# Editing an antibody against a DUF2283 protein

The starting design is an antibody Fv whose heavy-chain CDR-H3 loop lies along an acidic strand of a DUF2283 domain-containing protein.

Target sequence: MIETVLDRENINNYLTLAKVIKTLPKQNVWTAYDAEADVLYINFHQPPLIADDSELADDDTLIRYQNDKIIGITILNVSQRSESSGL

Starting design: VH: EVQLVESGGALVQPGRSLRLSCAASGFTSPVNIMHWVRQAPGKGLEWVSGINDIGFPIGYADSVKGRFTISRDNAKNSLYLQVNSLRAEDTALYYCVKFAAVKYSGSRSAYVMDYWGQGTLVTVSS VL: DIVMTQFPLSLPVTPGEPASISCRSSQSLLLSNGNNRLDWYLQKPGQSPQLLIYLASNRASGVPDRFSGSGSGTDFTLKISRVEAEDVGVYYCMQSLEGYTFGQGTRLEIK

This is the structural model for those sequences.
């Protein structure tokens, strides 16, 4: 495994992330990107809660539910998304 | 077309270890929930362990905690169960189970145990 | 822990007659959206279990309409309107609200 050295560009990307996180209704988030599957997992609990139900949206976003409460979002096909498009 | 093929069951002495495997094929869903359920000869069904839709183990039955470890290889679409310190009461047919997402309302789906393999037999005898 | 209790444990039936199997949970399985986390399975002789009913009352794909599930909260029933020879096997309920717990099973036999 090759460790990535943080430079100013990478730090600026994290600053951009901070601005987005500030606007979210759920700011405690844990994320993992699976590059092989091209999937971003976003969890609202640590450790992640168990999904028993889901909702697949038109934009390849899978909303995860436990006992009818949203517990996370799985974003499919991350690298294939348009840069200039919203969801 | 959907297939679950378990392997790795054997006759072993108490205290030994086995590694159970389940190869899944014919699935195209990005959501991959797989569990182990076992059945002792002449007895009912017992949930053992599972991997949730985001690839994390969800826990273990009290009877196997600390002795069994579940894992999954997403690239090979395979589920594993490392079974250590085997006891006579672990004698069972071990089923691999894959969940289906079944639509019940609009865009909402429930995750259910819809696909079961034929099982792999573990016999623990002195 | 949620305890699942089935009754009866053995159910001899005459072909063509109805059958009813009860399942009781030690805690309510009812969610705020009206769903119950209760599924039913049939294990025919020599076969793996197969899903019959999910969320208490929904038939799984390919399951004949003579099978129906009902109930809510802690008390659930599986009914077979007319038993056929192919219905022989062991029926299990399972809760999926907190972990996964099967009932002890109901053996349906032709008498």
């Amino acid at each position: 495994m090759i460790e990535t050295v943080l430079d100013r560009e990478n730090i600026n990307n994290y600053l951009t992330l901070a601005k987005v996180i500030k606007t979210l209704p759920k700011q405690n988030v844990w994320t993992a990107y699976d590059a092989e599957a091209d999937v971003l997992y976003i969890n609202f609990h640590q450790p992640p809660l168990i999904a028993d139900d889901s909702e697949l949206a038109d934009d390849d976003t899978l909303i995860r539910y436990q006992n009818d409460k949203i517990i996370g979002i799985t974003i499919l096909n991350v690298s294939q998304r348009s840069e200039s498009s919203g969801l | 077309e959907v297939q679950l093929v378990e392997s790795g069951g054997a006759l072993v002495q108490p205290g030994r270890s086995l590694r159970l495997s389940c190869a899944a094929s014919g699935f195209t869903s990005p959501v991959n929930i797989m569990h182990w359920v076992r059945q002792a000869p002449g007895k009912g069904l017992e949930w053992v362990s599972g991997i949730n839709d985001i690839g994390f183990p969800i826990g273990y039955a009290d009877s196997v905690k600390g002795r069994f470890t579940i894992s999954r290889d997403n690239a090979k679409n395979s589920l594993y169960l490392q079974v250590n310190s085997l006891r006579a009461e672990d004698t069972a047919l071990y089923y691999c189970v894959k969940f289906a997402a079944v639509k019940y309302s609009g865009s909402r789906s429930a995750y259910v145990m819809d696909y079961w393999g034929q099982g792999t037999l573990v016999t623990v005898s002195s | 822990d949620i305890v699942m209790t089935q009754f009866p444990l053995s159910l001899p039936v005459t072909p063509g007659e109805p059958a009813s199997i009860s399942c009781r949970s030690s805690q309510s399985l009812l969610l705020s959206n009206g769903n119950n986390r209760l599924d039913w399975y049939l294990q025919k002789p020599g076969q793996s279990p197969q899903l019959l009913i999910y969320l208490a009352s929904n038939r799984a794909s390919g399951v004949p309409d003579r099978f129906s599930g009902s109930g809510s909260g802690t008390d659930f029933t599986l009914k077979i309107s007319r038993v056929e020879a192919e219905d022989v096997g062991v029926y299990y309920c399972m809760q999926s609200l907190e972990g996964y717990t099967f009932g002890q099973g109901t053996r349906l036999e032709i008498k």

Numbering runs sequentially along each chain, without an antibody numbering scheme. Every structure here, and every gain, loss or tie, is a computational estimate rather than a measurement.

Heavy-chain Tyr104, Ser107, Arg108, Ser109 and Tyr111 meet the target between Ala51 and Glu55. CDR-H2 rests on target Tyr41, Pro48 and Ile50, while light-chain CDR-L1 touches target Asp52, Asn67 and Asp68. Each step edits the reference, meaning the best design so far.

## Step 1

Do heavy-chain Pro57Trp and Ser107Thr leave binding unaffected?

Result: Yes, predicted binding is essentially unchanged, and neither edit is kept.

In CDR-H2, Trp57 reaches target Leu49 and Ile50 where proline made no lasting contact, but heavy-chain Ile58 loses Ile50. Thr107 keeps serine's hydrogen bond to target Glu55 and adds a backbone bond to Leu56. Gains and losses may cancel.

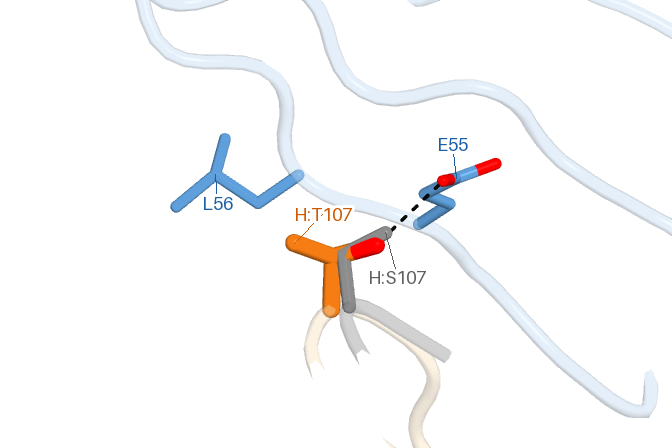
Heavy-chain Ser107Thr beside target Glu55 and Leu56, with the old side chain gray, the new one orange and target residues blue. Each close-up shows one of several predicted models, with close polar atoms joined by dashes; some don't hold up in repeat predictions, and the text doesn't count them.

## Step 2

What is the net effect of heavy-chain Arg108Tyr with light-chain Leu97Asn?

Result: A large predicted loss.

The variant cannot be placed reliably. Arg108 forms a salt bridge with target Asp53 and lies against Glu55 and Tyr65, whereas Leu97 only grazes target Asn67. Losing the positive charge is the likelier cause.

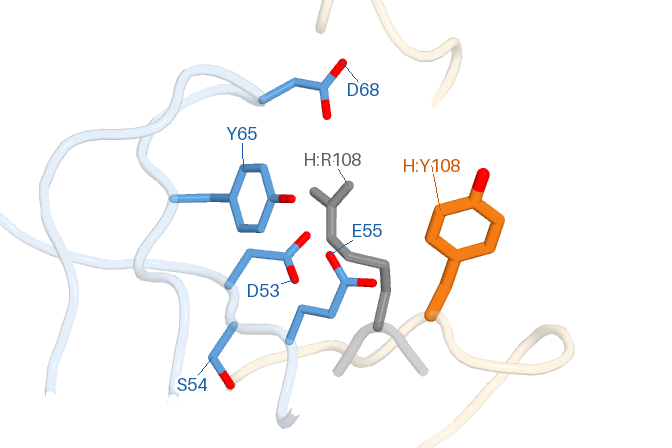
Heavy-chain Arg108Tyr, overlaid on the earlier pose, near target Asp53, Glu55 and Tyr65.

## Step 3

Briefly: heavy-chain Ile58Val, Ser109His and Tyr111Arg, plus light-chain Arg37Asn, and binding?

Result: They severely impair it in the prediction.

No dependable pose emerges. In the reference, Tyr111 covers target Ala51 through Ser54, and it and Ser109 pair backbones with that strand. Ile58 touches target Ile50, and Arg37 touches Asp52. Any of these disturbances could matter.

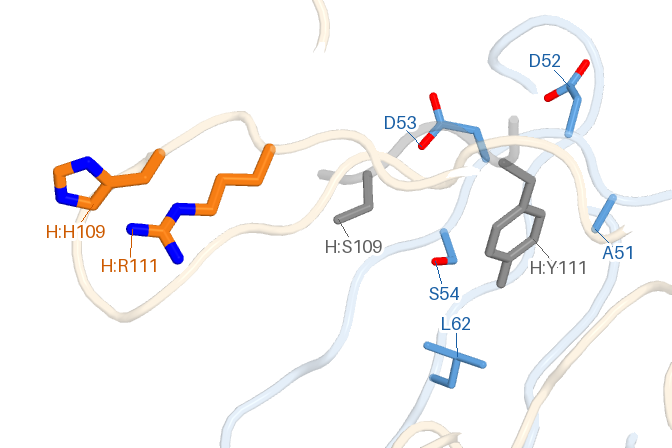
Heavy-chain Tyr111Arg and Ser109His, overlaid on the earlier pose, near target Ala51 to Ser54.

## Step 4

Do heavy-chain Tyr104Phe, Ser109Thr and Tyr111Arg, with light-chain Leu31Ile, tighten binding?

Result: No, modelled binding is far weaker.

The placement is again uncertain. Phe104 lacks tyrosine's hydrogen-bonding group for target Asp53, while Ile31 reshapes the contact with target Asn67. Arg111 might seem suited to an acidic strand, but probably cannot reproduce the ring's fit.

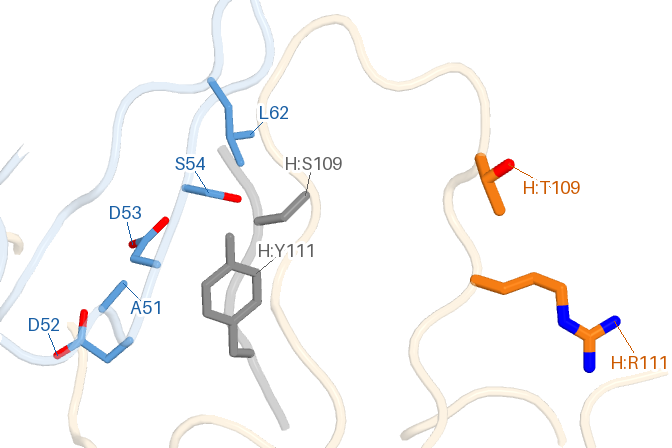
Heavy-chain Tyr111Arg and Ser109Thr, overlaid on the earlier pose, near target Ala51 to Ser54.

## Step 5

Is binding indifferent to heavy-chain Ile58Arg, Ser107Val, Ser109Gly and Tyr111Phe?

Result: No, it is predicted to drop.

With no trustworthy pose, only chemistry offers clues. Val107 and Phe111 lack the hydroxyls suited to target Glu55 and Ser54. Gly109 may loosen the loop, and Arg58 replaces a hydrophobic partner of target Ile50 with a charge.

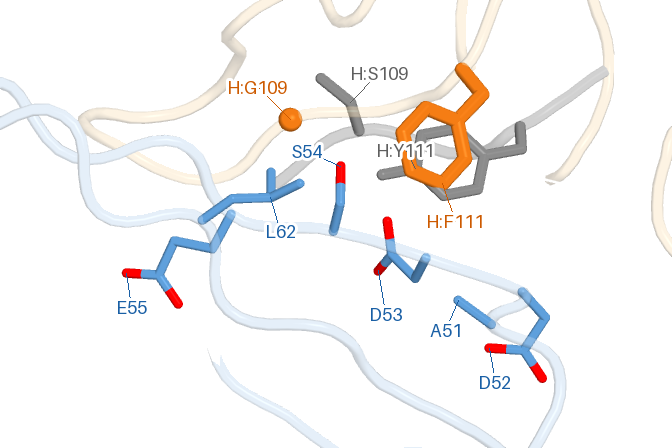
Heavy-chain Tyr111Phe and Ser109Gly beside target Ala51 to Glu55.

## Step 6

What is the net effect of heavy-chain Pro30Ala with light-chain Leu31Phe, Asn33Leu and Arg37His?

Result: A large computed loss.

This complex is also unresolved. Pro30 has no stable contact to lose, but the light-chain residues face target Asn67, Asp68 and Asp52. A greasier, less positive CDR-L1 probably suits that polar patch poorly.

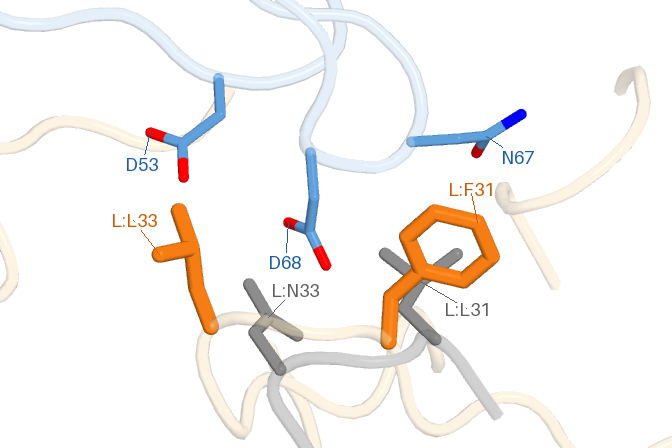
Light-chain Asn33Leu and Leu31Phe beside target Asn67 and Asp68.

## Step 7

Briefly: heavy-chain Ile54Arg with Pro57Trp, and binding?

Result: They greatly improve predicted binding, and this variant becomes the reference.

Arg54 retains isoleucine's contact with target Tyr41, and its longer, charged side chain adds a salt bridge to Asp34. Trp57 again covers target Leu49 and Ile50 as heavy-chain Ile58 lets go. The tie in step 1 hints that arginine matters, though neither edit is tested alone.

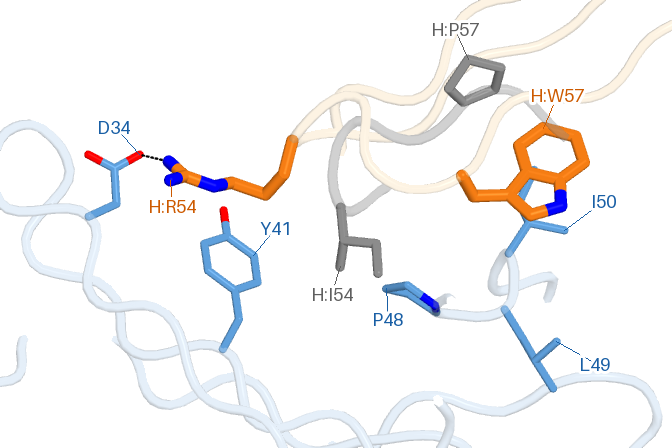
Heavy-chain Ile54Arg and Pro57Trp, with the old binder overlaid on the new pose, near target Asp34, Tyr41, Leu49 and Ile50.

## Step 8

Do heavy-chain His35Tyr and Phe56Trp make binding tighter?

Result: No, it is predicted to be about as tight, so the reference stands.

Position 35 only brushes target Ile50 with either residue. Trp56 extends phenylalanine's contact with target Pro48 to Ala32 and Tyr41, yet the extra coverage brings no evident benefit.

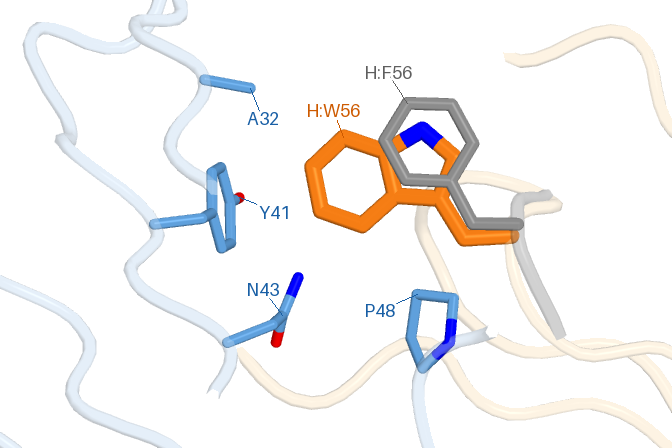
Heavy-chain Phe56Trp beside target Ala32, Tyr41 and Pro48.

## Step 9

Do heavy-chain Trp57Glu and light-chain Ser96Leu leave binding untouched?

Result: No, modelled binding falls.

Glu57 abandons target Leu49 and Ile50, a hydrophobic surface unlikely to welcome a charge. Light-chain position 96 stays peripheral. Heavy-chain Ile58 regains Ile50 and light-chain Arg37 bonds to the target's Asp52 backbone, apparently without compensating.

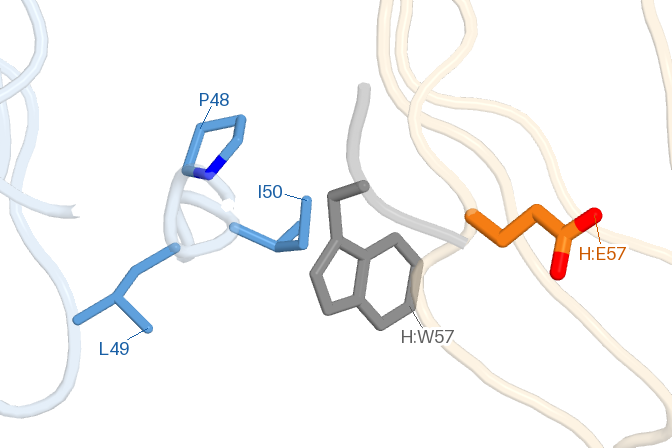
Heavy-chain Trp57Glu beside target Pro48, Leu49 and Ile50.

## Step 10

What is the net effect of heavy-chain Arg54Trp with light-chain Asn33Ser?

Result: A predicted loss.

Trp54 touches and hydrogen-bonds to target Asp34 and Tyr41, but cannot form arginine's salt bridge. Ser33 still bonds to target Asp68, with less packing than asparagine. The missing charge is a plausible explanation.

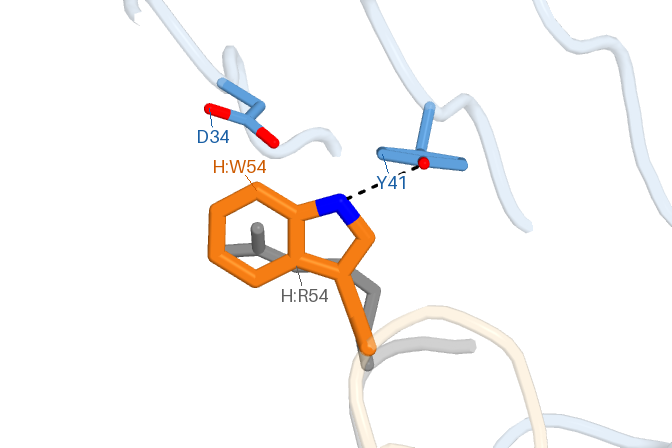
Heavy-chain Arg54Trp beside target Asp34 and Tyr41.

## Step 11

Briefly: heavy-chain Pro30Ile, Asp53Glu and Ser107Thr, plus light-chain Arg37Lys, and binding?

Result: They improve computed binding, and all four enter the reference.

In CDR-H1, Ile30 finds hydrophobic target Leu62 and Leu76, which proline did not hold. Thr107 keeps the hydrogen bond to target Glu55 and now packs there, though the backbone bond to Leu56 goes. Lys37 preserves the salt bridge that arginine has by now formed with target Asp52. Heavy-chain position 53 still just skims target Tyr41. The new hydrophobic contact may help, but the credit cannot be divided.

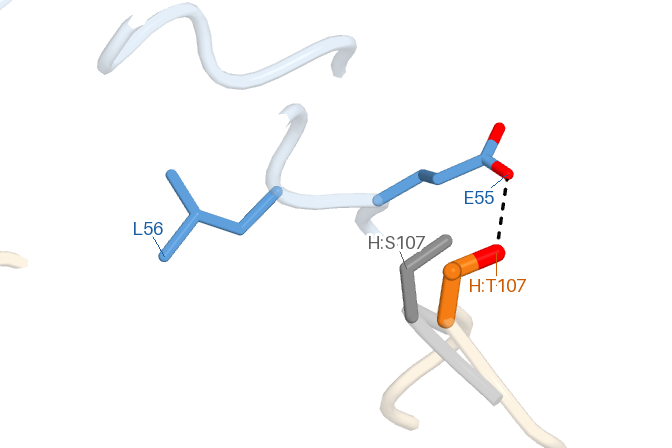
Heavy-chain Ser107Thr beside target Glu55 and Leu56.

## Step 12

Do heavy-chain Trp57Phe and light-chain Lys37Asn give tighter binding?

Result: No, predicted binding is weaker.

Phe57 still covers target Leu49 and Ile50, and adds Pro48. Asn37 trades the salt bridge for hydrogen bonds to target Asp52 and Asn67. Lost charge may be responsible, although several other contacts also rearrange.

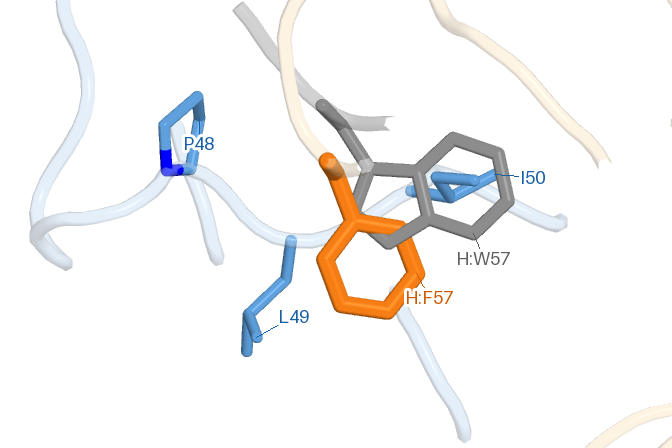
Heavy-chain Trp57Phe beside target Pro48, Leu49 and Ile50.

## Step 13

Is binding unaffected by heavy-chain Arg54Leu and Arg108Ser?

Result: No, it is expected to decline.

Leu54 lies against target Ala32, Asp34 and Tyr41 without a salt bridge. Short Ser108 hardly reaches the target, giving up arginine's bridges to Asp53 and, in this reference, Asp68. Heavy-chain Thr107 also loses target Glu55. Both edits remove charge pairing, the likely cost.

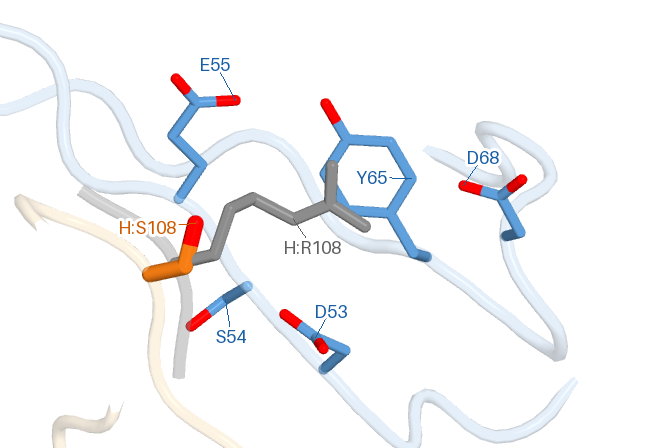
Heavy-chain Arg108Ser beside target Asp53, Glu55, Tyr65 and Asp68.

## Step 14

What is the net effect of heavy-chain Phe56Asp and Tyr104His?

Result: A predicted gain, making this the reference.

Asp56 keeps target Pro48 but loses phenylalanine's contact with Ala32. His104 maintains the hydrogen bond to target Asp53 with less packing. These contacts do not explain the gain, though they suggest neither position needs a large ring.

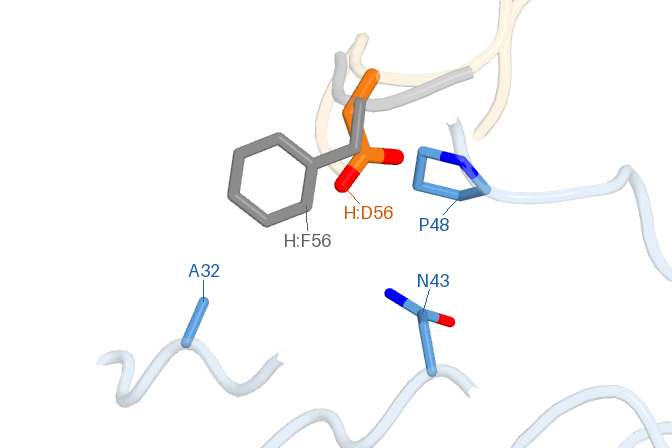
Heavy-chain Phe56Asp beside target Ala32, Asn43 and Pro48.

## Step 15

Briefly: heavy-chain Ile33Val, Asp56Glu, Trp57Phe and Tyr111Gly, and binding?

Result: They sharply impair modelled binding.

The pose shifts. Val33 and Glu56 retain target Ile50 and Pro48 respectively, while Phe57 swaps Leu49 for Pro48. Gly111 loses tyrosine's packing and hydrogen bonds along target Ala51 to Ser54, probably the main damage.

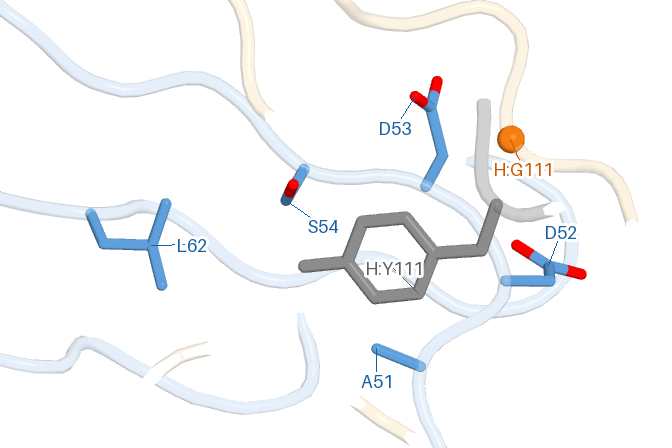
Heavy-chain Tyr111Gly beside target Ala51 to Ser54.

## Step 16

Do heavy-chain Phe99Ala and Tyr111Trp strengthen binding?

Result: No, predicted binding is much weaker.

No convincing pose is found. Trp111 is aromatic, but bulkier than tyrosine and without its hydroxyl, so it may fit the strand badly. Phe99 only grazes target Ala51, though it could support CDR-H3 from within.

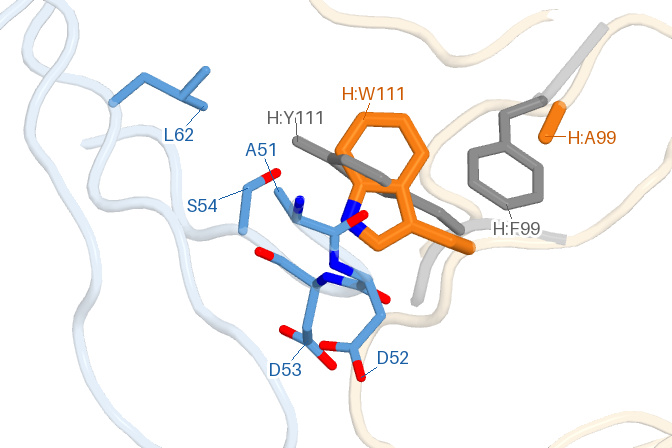
Heavy-chain Tyr111Trp and Phe99Ala, overlaid on the earlier pose, near target Ala51 to Ser54.

## Step 17

Do heavy-chain Phe99Tyr and Ser109Lys, with light-chain Leu31Lys and Leu97Phe, leave binding as it is?

Result: No, computed binding drops steeply.

The arrangement becomes uncertain. In the reference, Ser109 pairs backbones with target Ser54, both leucines contact target Asn67, and Phe99 is marginal. Larger side chains might crowd these sites; added positive charge is evidently not enough.

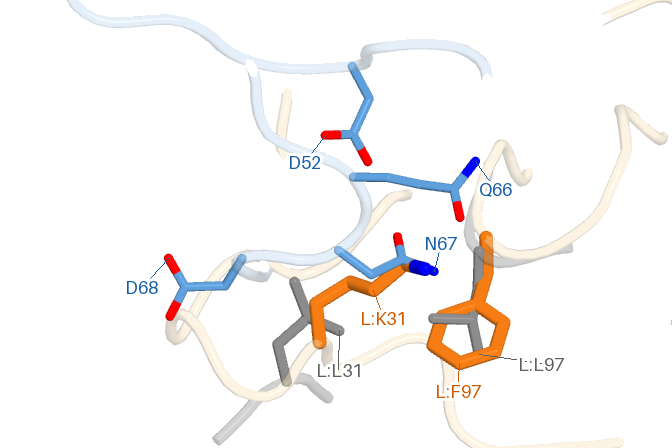
Light-chain Leu31Lys and Leu97Phe, overlaid on the earlier pose, near target Asn67 and Asp68.

## Step 18

What is the net effect of heavy-chain Tyr111Arg with light-chain Tyr100Lys?

Result: A large predicted loss.

The variant has no reliable placement. Tyr100 makes only glancing contact with target Ile50, so suspicion falls on removing Tyr111 from the acidic strand.

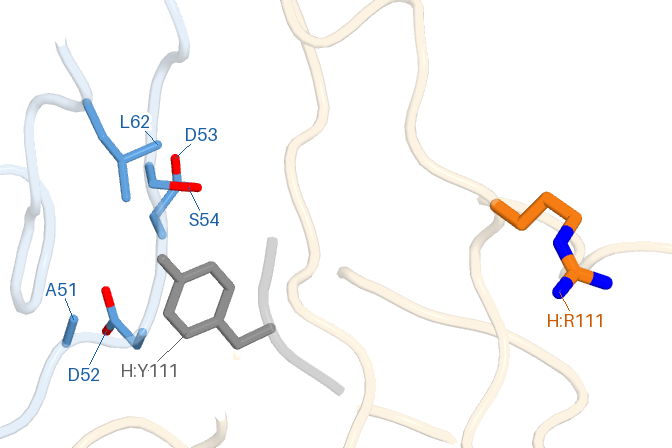
Heavy-chain Tyr111Arg, overlaid on the earlier pose, near target Ala51 to Ser54.

## The final design

The best design comes from step 14. It carries heavy-chain Pro30Ile, Asp53Glu, Ile54Arg, Phe56Asp, Pro57Trp, Tyr104His and Ser107Thr, plus light-chain Arg37Lys. Its interface is confidently modelled, and its predicted binding is far better than the start's.

Final sequence: VH: EVQLVESGGALVQPGRSLRLSCAASGFTSIVNIMHWVRQAPGKGLEWVSGINERGDWIGYADSVKGRFTISRDNAKNSLYLQVNSLRAEDTALYYCVKFAAVKHSGTRSAYVMDYWGQGTLVTVSS VL: DIVMTQFPLSLPVTPGEPASISCRSSQSLLLSNGNNKLDWYLQKPGQSPQLLIYLASNRASGVPDRFSGSGSGTDFTLKISRVEAEDVGVYYCMQSLEGYTFGQGTRLEIK

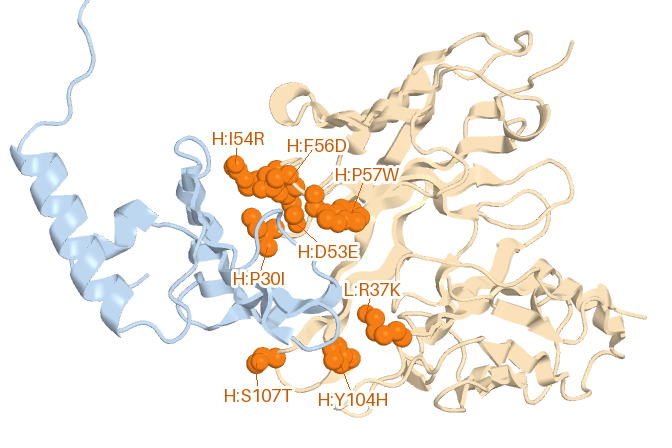
The final complex, with the target pale blue, the binder pale orange and side chains that differ from the start as orange spheres.

## What this target wants

The predictions favor a CDR-H3 that pairs backbones with the target's acidic strand, using heavy-chain Tyr111 and a small Ser109. Every variant replacing either loses ground, though always alongside other edits. Hydrogen-bonding side chains at heavy-chain 104 and 107 suit target Asp53 and Glu55.

They favor positive charge at particular sites: heavy-chain Arg108 facing target Asp53 and Asp68, and light-chain Lys37 or Arg37 facing Asp52. Heavy-chain Arg54 is also preferred, although its bridge to target Asp34 is not evident in the final model, where it rests on Tyr41.

Hydrophobic side chains fit at heavy-chain Trp57, over target Leu49 and Ile50, and Ile30, against target Leu76. Heavy-chain position 56 is more tolerant.

On these predictions, avoid neutralizing the salt bridges, putting an acid at heavy-chain 57, making CDR-L1 greasier, or trading Tyr111 for charge simply because the target is acidic.